# Notebook: a 91-residue minibinder against an SGNH hydrolase-type esterase domain protein from Lactobacillus porci

Target sequence: MAAGLPASKKLVLIGLGTNGYLEKSTITQTVKELKGREIYWINNNVDRDWEESNNELIAEAAKKYKNVHMIDWKNASMDHDEWFADGIHPTEDGIKAMTTLVARTILVDEGLKKF

Starting binder sequence: MSEEELEALIKRFSEVFGKPIRESYARVSSARELYEALTSAFSKAEKYSRENGGDPIDFMEVELLEKEDEEDDDDEEIEAYVEISIYRRNQ

The site joins two surfaces of the target. One is a strand, roughly Ala7 to Ile14, with the loop from Gly15 to Asn19 after it. The other is a helix running from about Ile95 to Leu107. The binder's helix 2 lies on the target helix, with Phe42 against Leu13, Met98, Thr99 and Val102. Its strand 2 pairs backbone to backbone with the target strand, Met60 with Leu13 and Val62 with Leu11. In helix 1, binder Arg12 forms a salt bridge with target Glu33.

Nothing here was measured: the structures and the outcomes alike come from computational prediction. The template is the best design so far. A trial's mutations enter it only when the trial is predicted to bind better; otherwise the template stands.

## Helix 2 on the target helix

Trial 1. Computationally, the binder carrying A31S/F42Y/E46F/E83D binds comparably to the template. In the template, Ala31 packs on target Phe115, Phe42 fills the patch described above, and Glu46 rests on target Pro90 and Ile95; Glu83 has no steady contact. The mutant's pose is too uncertain to read new contacts. Tyrosine keeps phenylalanine's aromatic ring, which may help explain the small effect.

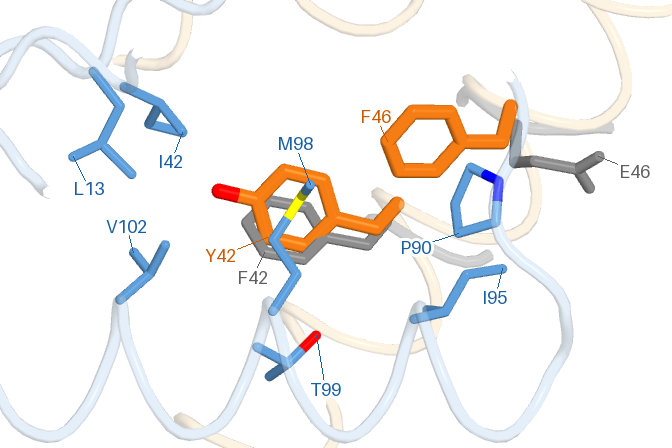
F42Y and E46F in close-up, with the old side chains gray, the new ones orange and target residues Leu13, Ile42, Pro90, Ile95, Met98, Thr99 and Val102 blue. These views use one predicted model apiece and draw its polar contacts as dashes; some don't hold up in repeat predictions, and the text doesn't count them.

Trial 2. Judged against the template, S30A/A31K/L34K/E66K confers diminished predicted binding. Ser30 grazes target Phe115, Ala31 packs on it, and Leu34 packs on target Leu107; Glu66 touches nothing steadily. No reliable pose emerges for the mutant. Lysine at 34 sets a charge where a greasy side chain met Leu107, a likely cost, though the four changes are not separated.

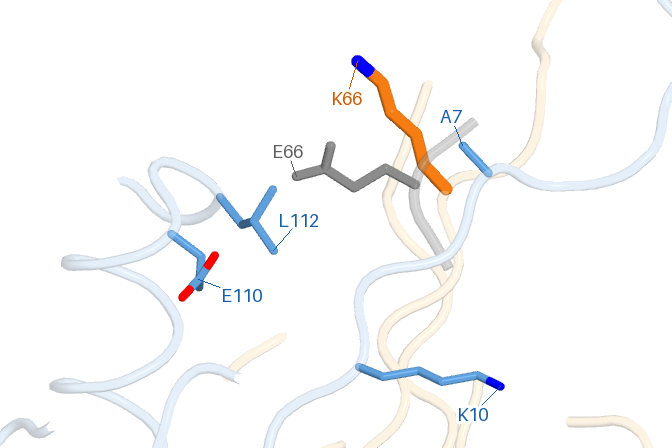
E66K in close-up, with target residues Ala7, Lys10, Glu110 and Leu112.

## Helix 1, the loop after it, and the turn into strand 2

Trial 3. Swapped into the template, the R12K/E15K/V16L/E83V change boosts predicted binding to the target. Arg12 packs on target Glu33 and forms a salt bridge with it; Lys12 only grazes it. Val16 has no steady contact, whereas Leu16 packs on target Gln29. Positions 15 and 83 stay clear of the target, and Glu63 loses its packing on target Ser8. The larger nonpolar side chain at 16 may contribute, but the gain belongs to the group. All four mutations enter the template.

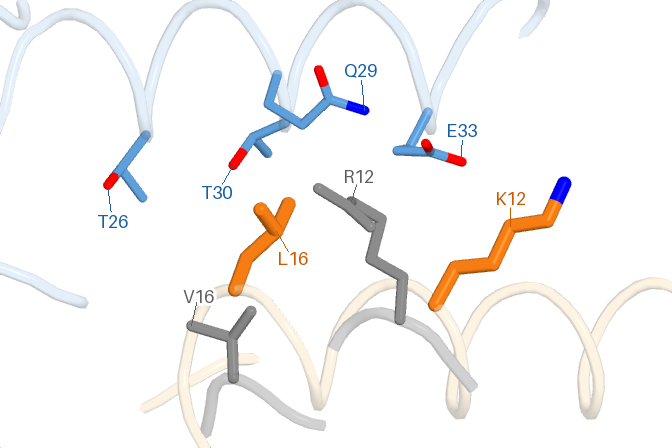
V16L and R12K near target residues Thr26, Gln29, Thr30 and Glu33, with the old binder laid onto the new pose.

Trial 4. In the event of F17I/D55H/E71Y, predicted affinity for the target will probably decrease. Phe17 packs on target Leu16 and Thr26; Ile17 just grazes Leu16. The Asp55 side chain hydrogen-bonds to target Thr18 and to the backbone of Asn19, while His55 only brushes Asn19 and His89. Position 71 is idle throughout. The pose shifts, Pro56 gains Asn19, and Arg50 loses His89. The missing aromatic ring at 17 may be part of the cost.

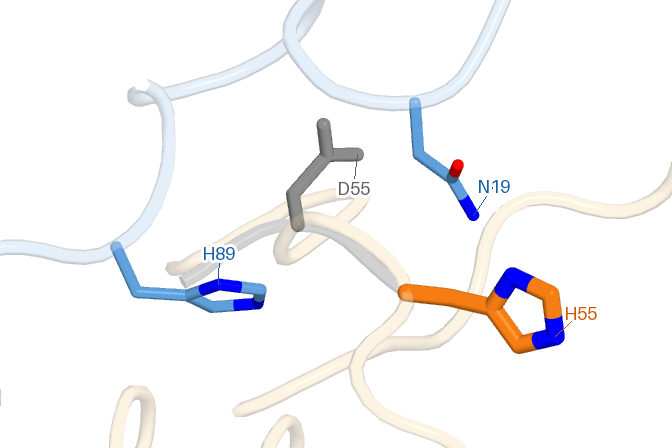
D55H near target residues Asn19 and His89, with the old binder laid onto the new pose.

Trial 5. Computationally, the binder carrying M1H/L16I/R50E/M60E binds comparably to the template. Ile16 packs on target Gln29, Thr30 and Glu33, where Leu16 reaches only Gln29. Glu50 loses Arg50's packing on target His89, and Glu60 loses both the backbone pairing and the packing with Leu13, grazing target Leu16 instead. Position 1 has no steady contact either way. In the shifted pose, Phe13 packs on target Val12 and Lys15 forms a salt bridge with Glu33. That pairing of opposite charges may offset some of the losses.

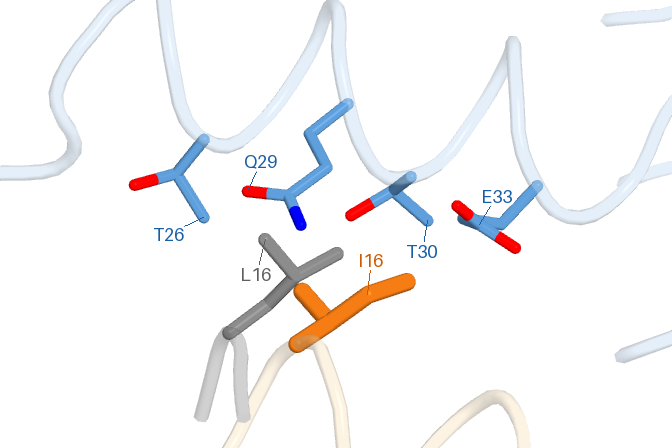
L16I in close-up, with target residues Thr26, Gln29, Thr30 and Glu33.

Trial 6. Judged against the template, G54R/M60Q/V62I confers no predicted change in binding. Gly54 merely grazes target Asn19, while Arg54 forms a salt bridge with Asp86. Gln60 and Ile62 lose their backbone pairing and packing with Leu13 and Leu11, and now only graze Gly15 and Leu13. The pose shifts: Phe13 gains target Val12, Leu16 gains Glu33, and Arg50 loses His89. The new Arg54–Asp86 charge pair may compensate in part.

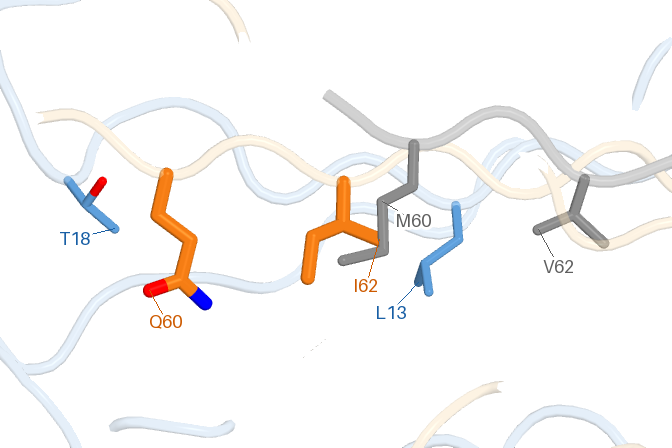
V62I and M60Q near target residues Leu13 and Thr18, with the old binder laid onto the new pose.

Trial 7. Swapped into the template, the L16I/F17Y/Y35R/E68Y change does not alter predicted binding. Ile16 packs on target Glu33 rather than Gln29. Tyr17 keeps target Leu16 but drops Thr26, and Arg35 keeps Thr100 but drops Thr99. Glu68's faint touch on Pro6 disappears. Phe13 gains target Val12, and Phe42 gains Ile42. Tyr17 is still aromatic, which may be why this change at 17 is tolerated.

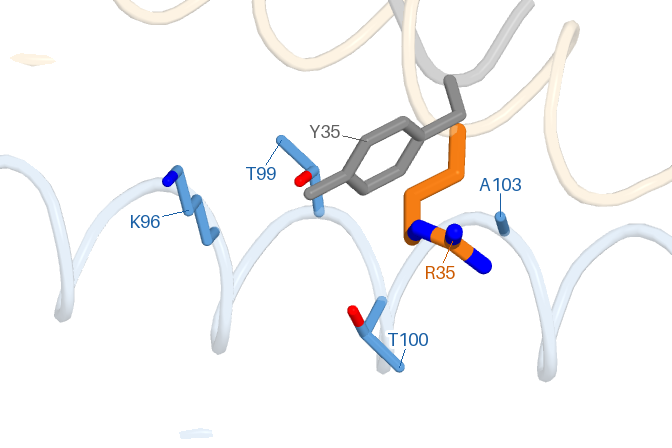
Y35R in close-up, with target residues Lys96, Thr99, Thr100 and Ala103.

## Strand 2 and the residues leading into it

Trial 8. In the event of E46A/I57N/F59L/L64I, predicted affinity will probably decrease. In the template, Glu46 packs on target His89, Pro90 and Ile95, Ile57 on Gly15, and Phe59 on Ile14, while Leu64 pairs through its backbone with Lys9. The mutant's pose cannot be trusted, so its contacts stay unknown. Polar asparagine in place of nonpolar isoleucine at 57 is one plausible cost among four changes.

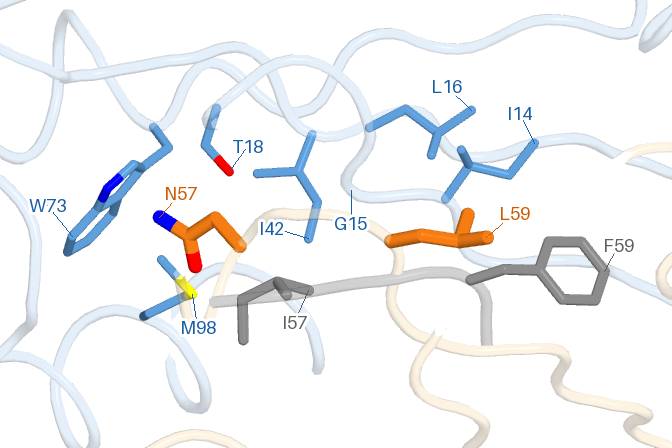
I57N and F59L in close-up, with target residues Ile14, Gly15, Leu16, Thr18, Ile42, Trp73 and Met98.

Trial 9. Computationally, the binder carrying L6E/E63D/E71D binds comparably to the template. Asp63 packs on target Lys10 just as Glu63 does, and positions 6 and 71 have no steady contact before or after. The backbones of Gly54 and Ile57 gain hydrogen bonds to target Asn19 and Gly15. Aspartate retains the negative charge beside Lys10, which fits the lack of change.

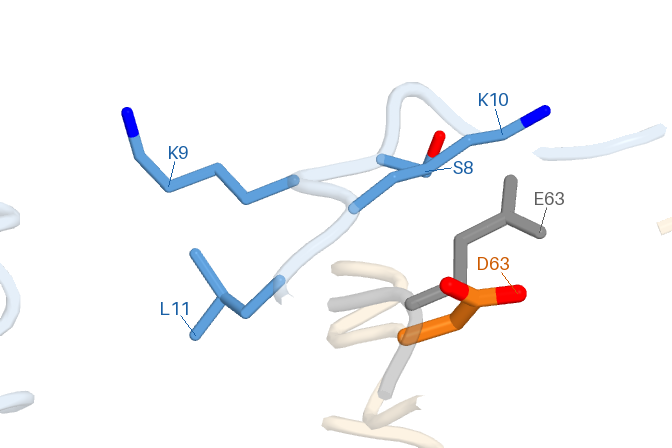
E63D in close-up, with target residues Ser8, Lys9, Lys10 and Leu11.

Trial 10. Judged against the template, F17M/R50E/F59E confers diminished predicted binding. The template packs Phe17 on target Leu16 and Thr26, Arg50 on His89, and Phe59 on Ile14. No dependable pose replaces these. A charged glutamate at 59, where an aromatic ring met Ile14, is a likely cost. R50E also occurs in trial 5, without a predicted loss for that group.

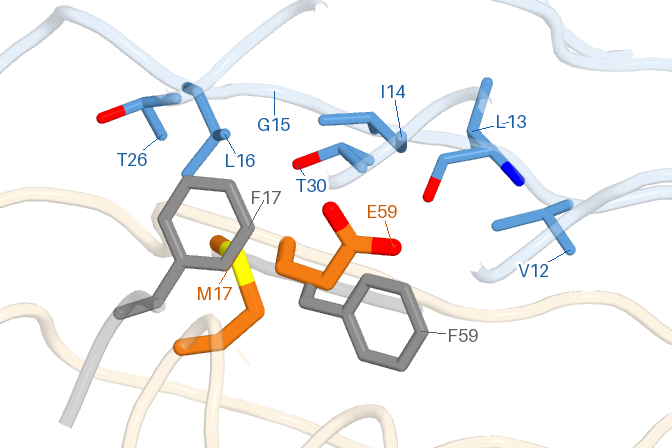
F59E and F17M in close-up, with target residues Val12, Leu13, Ile14, Gly15, Leu16, Thr26 and Thr30.

Trial 11. Swapped into the template, the L34I/I57Y/E63D change probably impairs predicted binding, with some doubt. Ile34 packs on target Leu5 instead of Leu107, Tyr57 on Pro90 and Met98 instead of Gly15, and Asp63 trades packing on Lys10 for a salt bridge with Arg37. The pose shifts. Phe13 gains Val12, Leu16 gains Glu33 and Leu65 gains Lys10, while Arg50 loses His89 and Asp58 loses Leu16. These mixed contacts do not explain the result.

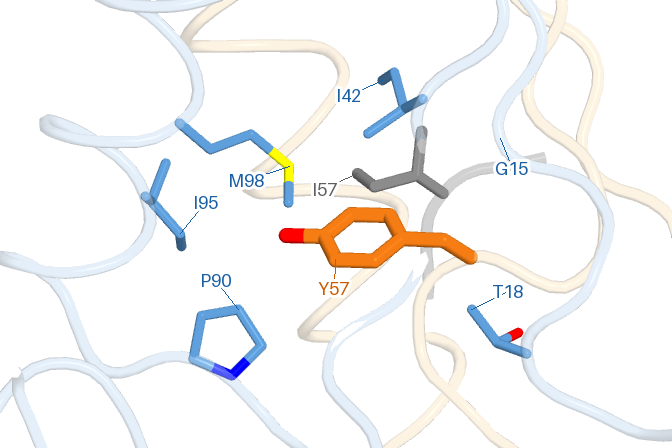
I57Y in close-up, with target residues Gly15, Thr18, Ile42, Pro90, Ile95 and Met98.

Trial 12. In the event of M1I/L38A/F59W, predicted affinity will probably decrease. Leu38 packs on target Ala103 and Phe59 on Ile14; Met1 has no steady contact. The mutant again lacks a pose firm enough to interpret. Tryptophan is bulkier than phenylalanine and may fit poorly at 59, but the trial cannot separate that from the change at 38.

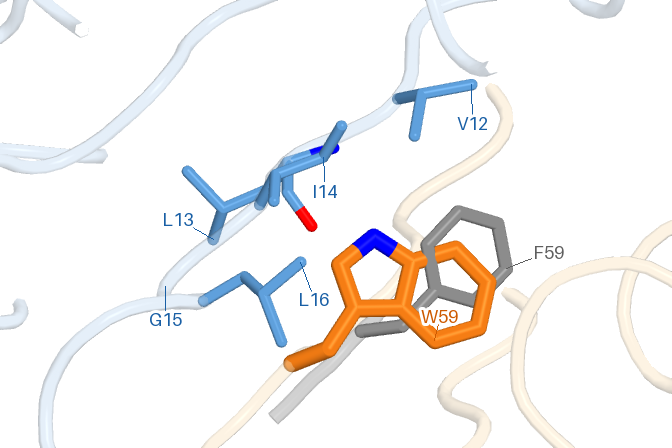
F59W in close-up, with target residues Val12, Leu13, Ile14, Gly15 and Leu16.

Trial 13. Computationally, the binder carrying P56I/E68L/R89H binds comparably to the template. Pro56 packs on target Thr18, Ile88 and His89; Ile56 keeps Thr18 and His89, adds Pro90, and hydrogen-bonds to Thr18 through its backbone. Leu68 packs on Gly4, Leu5 and Pro6, where Glu68 barely reaches Pro6. The binder's Arg89 side chain hydrogen-bonds to the backbone of target Tyr21, a contact its histidine replacement loses. Leu16 gains Glu33, Phe42 gains Ile95, and Ile57 pairs with Gly15 by backbone, while Arg50 loses target His89. Isoleucine at 56 stays nonpolar, consistent with the small effect.

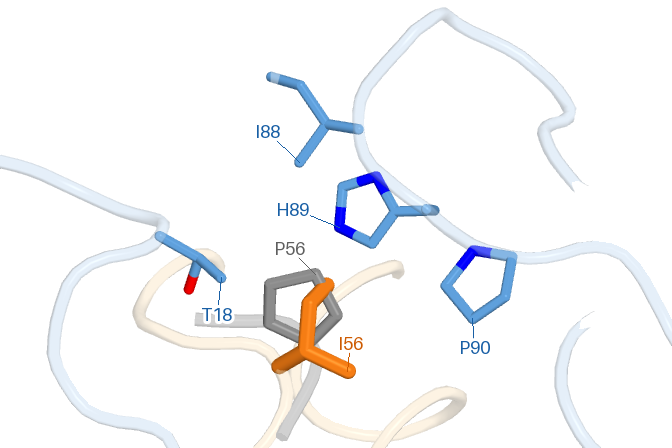
P56I in close-up, with target residues Thr18, Ile88, His89 and Pro90.

## Back across helix 2, the loops and strand 2

Trial 14. Judged against the template, M1D/F17D/S43Y/R89L confers diminished predicted binding. Asp17 loses Phe17's packing on target Leu16 and Thr26. Ser43 only grazes Ile95, whereas Tyr43 packs on it and on Glu92, with a hydrogen bond to Glu92. Leu89 gives up the bond to Tyr21's backbone and packs on target Leu16. Position 1 stays idle, Phe42 gains Ile42, and Ser49 loses its hydrogen bond to His89. A charge replacing the aromatic ring at 17 may outweigh the gains.

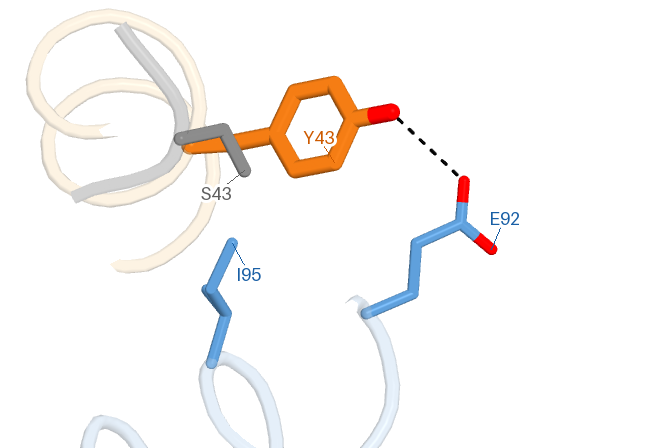
S43Y in close-up, with target residues Glu92 and Ile95.

Trial 15. Swapped into the template, the K12R/L38I/L64M/E66D change impairs predicted binding. Lys12 grazes target Glu33, Leu38 packs on Ala103, Leu64 pairs by backbone with Lys9, and Glu66 skims Ala7, Lys9 and Leu112. The mutant's pose is unreliable. Each replacement resembles the residue it displaces, and the contacts do not show why the group does worse.

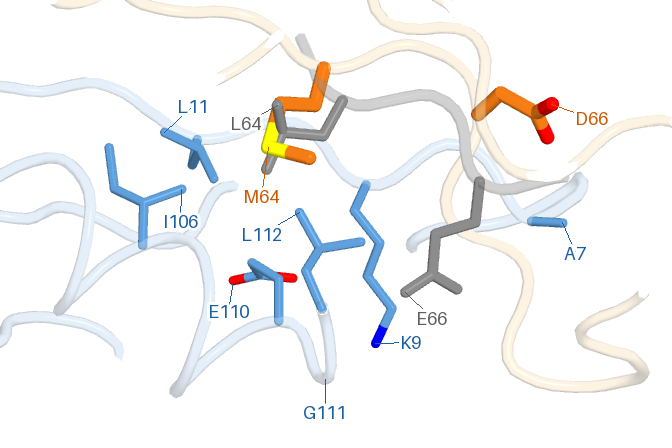
L64M and E66D in close-up, with target residues Ala7, Lys9, Leu11, Ile106, Glu110, Gly111 and Leu112.

Trial 16. In the event of F42I/D55L/F59L/E76R, predicted affinity will probably decrease. Ile42 keeps target Thr99 and Val102 but loses Leu13 and Met98. Leu55 loses Asp55's hydrogen bonds and only grazes Thr18 and Asn19. Leu59 packs on Val12 as well as Ile14, and position 76 loses a faint touch on Lys114. Tyr35 gains Ala103; Ser49 loses its bond to His89. Isoleucine is smaller than phenylalanine and has no ring, which may explain the thinner contact at 42.

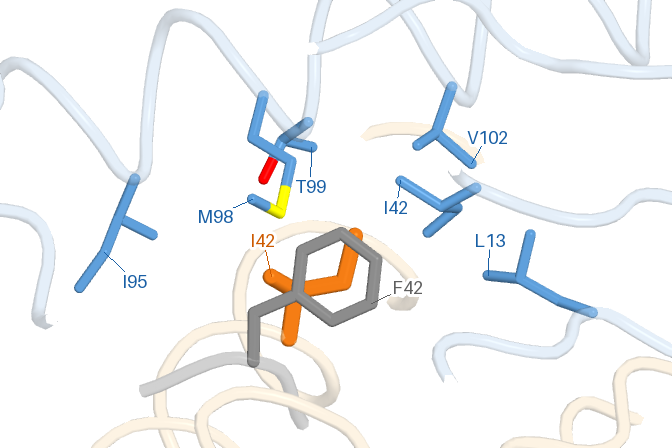
F42I in close-up, with target residues Leu13, Ile42, Ile95, Met98, Thr99 and Val102.

Trial 17. Computationally, the binder carrying L9A/I57K/E66K binds unfavorably compared with the template. Leu9 grazes target Leu34 and Arg37, Ile57 packs on Gly15, and Glu66 skims Ala7, Lys9 and Leu112. No clear pose is predicted for the mutant. Lysine at 66 would bring a positive charge near target Lys9, a possible source of repulsion, though the group is not separated.

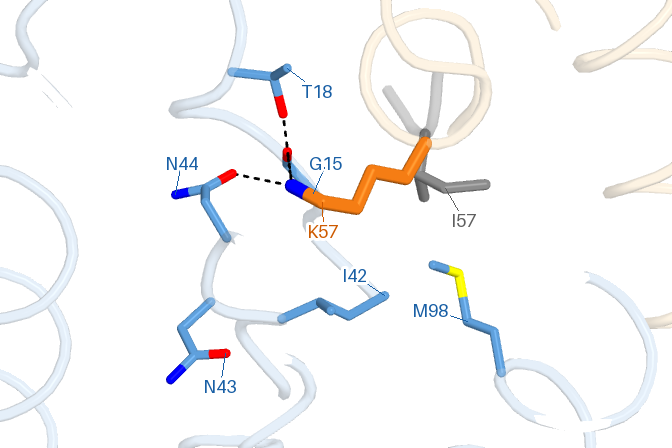
I57K in close-up, with target residues Gly15, Thr18, Ile42, Asn43, Asn44 and Met98.

Trial 18. Judged against the template, D55S/M60I/E68I confers no predicted change in binding. Ser55 loses Asp55's hydrogen bonds and only brushes target Asn19 and His89. Ile60 gives up its pairing and packing with Leu13 and packs on target Leu16. Position 68 loses its slight touch on Pro6. Elsewhere, Glu5 forms a salt bridge with Lys10, the Lys12 side chain hydrogen-bonds to Glu33's backbone, and Phe13 packs on Val12. These new polar contacts may balance the lost ones.

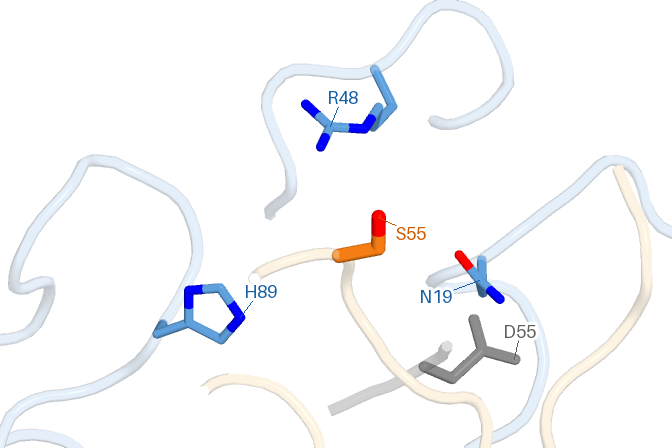
D55S near target residues Asn19, Arg48 and His89, with the old binder laid onto the new pose.

Trial 19. Swapped into the template, the E46V/M60V/L64I change boosts predicted binding by a large margin. Val46 still packs on target His89, Pro90 and Ile95, and Val60 keeps both the backbone pairing and the packing with Leu13. Ile64 keeps its pairing with Lys9 and adds packing on Leu112. The pose shifts, so that Met1 packs on Pro6 and binder Leu16 reaches Val12 and Leu34. An uncharged side chain at 46 may suit Pro90 and Ile95 better than glutamate, but no variant isolates it. All three mutations enter the template.

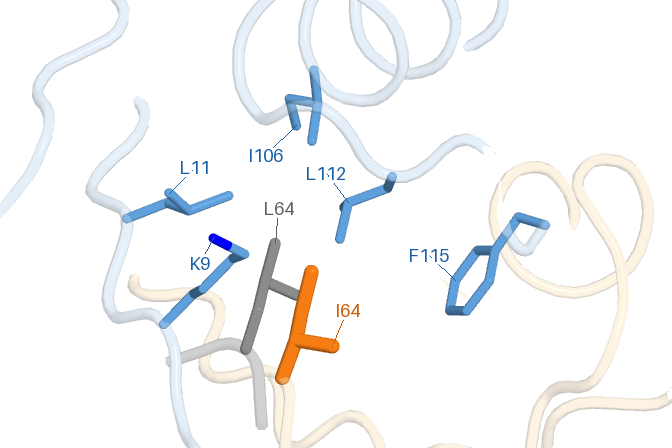
L64I in close-up, with target residues Lys9, Leu11, Ile106, Leu112 and Phe115.

The last template is the overall best, predicted to bind far better than the starting design. It carries R12K/E15K/V16L/E46V/M60V/L64I/E83V.

Final binder sequence: MSEEELEALIKKFSKLFGKPIRESYARVSSARELYEALTSAFSKAVKYSRENGGDPIDFVEVEILEKEDEEDDDDEEIEAYVVISIYRRNQ

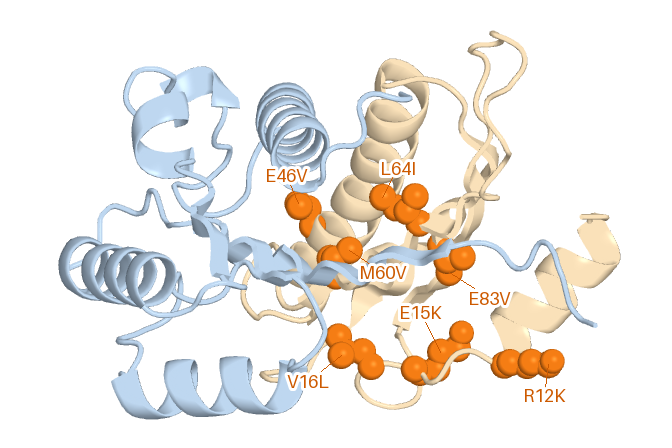
The whole final complex, with the target pale blue, the binder pale orange and the side chains that differ from the start shown as orange spheres.

## What this target wants from a binder

The predictions favor a greasy helix 2 on the target helix. Phe42 is its center: tyrosine appears in a group that holds level, isoleucine in one that falls. Leucine is the safest choice at 34 and 38, since every group replacing either does worse, or probably worse. At 46, valine is in the strongest group and phenylalanine in a level one, while alanine is in a weaker one.

Along strand 2, the aim is to keep the backbone pairing with target residues Ala7 to Gly15. Phenylalanine is favored at 59, where leucine, glutamate and tryptophan all sit in losing groups, and isoleucine at 57, where no replacement holds level. Position 60 is forgiving, with valine in the best group. Isoleucine at 64 appears in both a losing group and the best one, so its value depends on its company. Glutamate is the safer choice at 66.

In the loops, position 17 favors an aromatic residue and 16 accepts leucine or isoleucine. Asp55 makes good hydrogen bonds, yet serine is tolerated in its group, so they may not be essential.

What to avoid is charge at 17, 34, 57 or 59, and lysine at 66. Because mutations were always tried in groups, each of these lessons is a lean rather than a proof.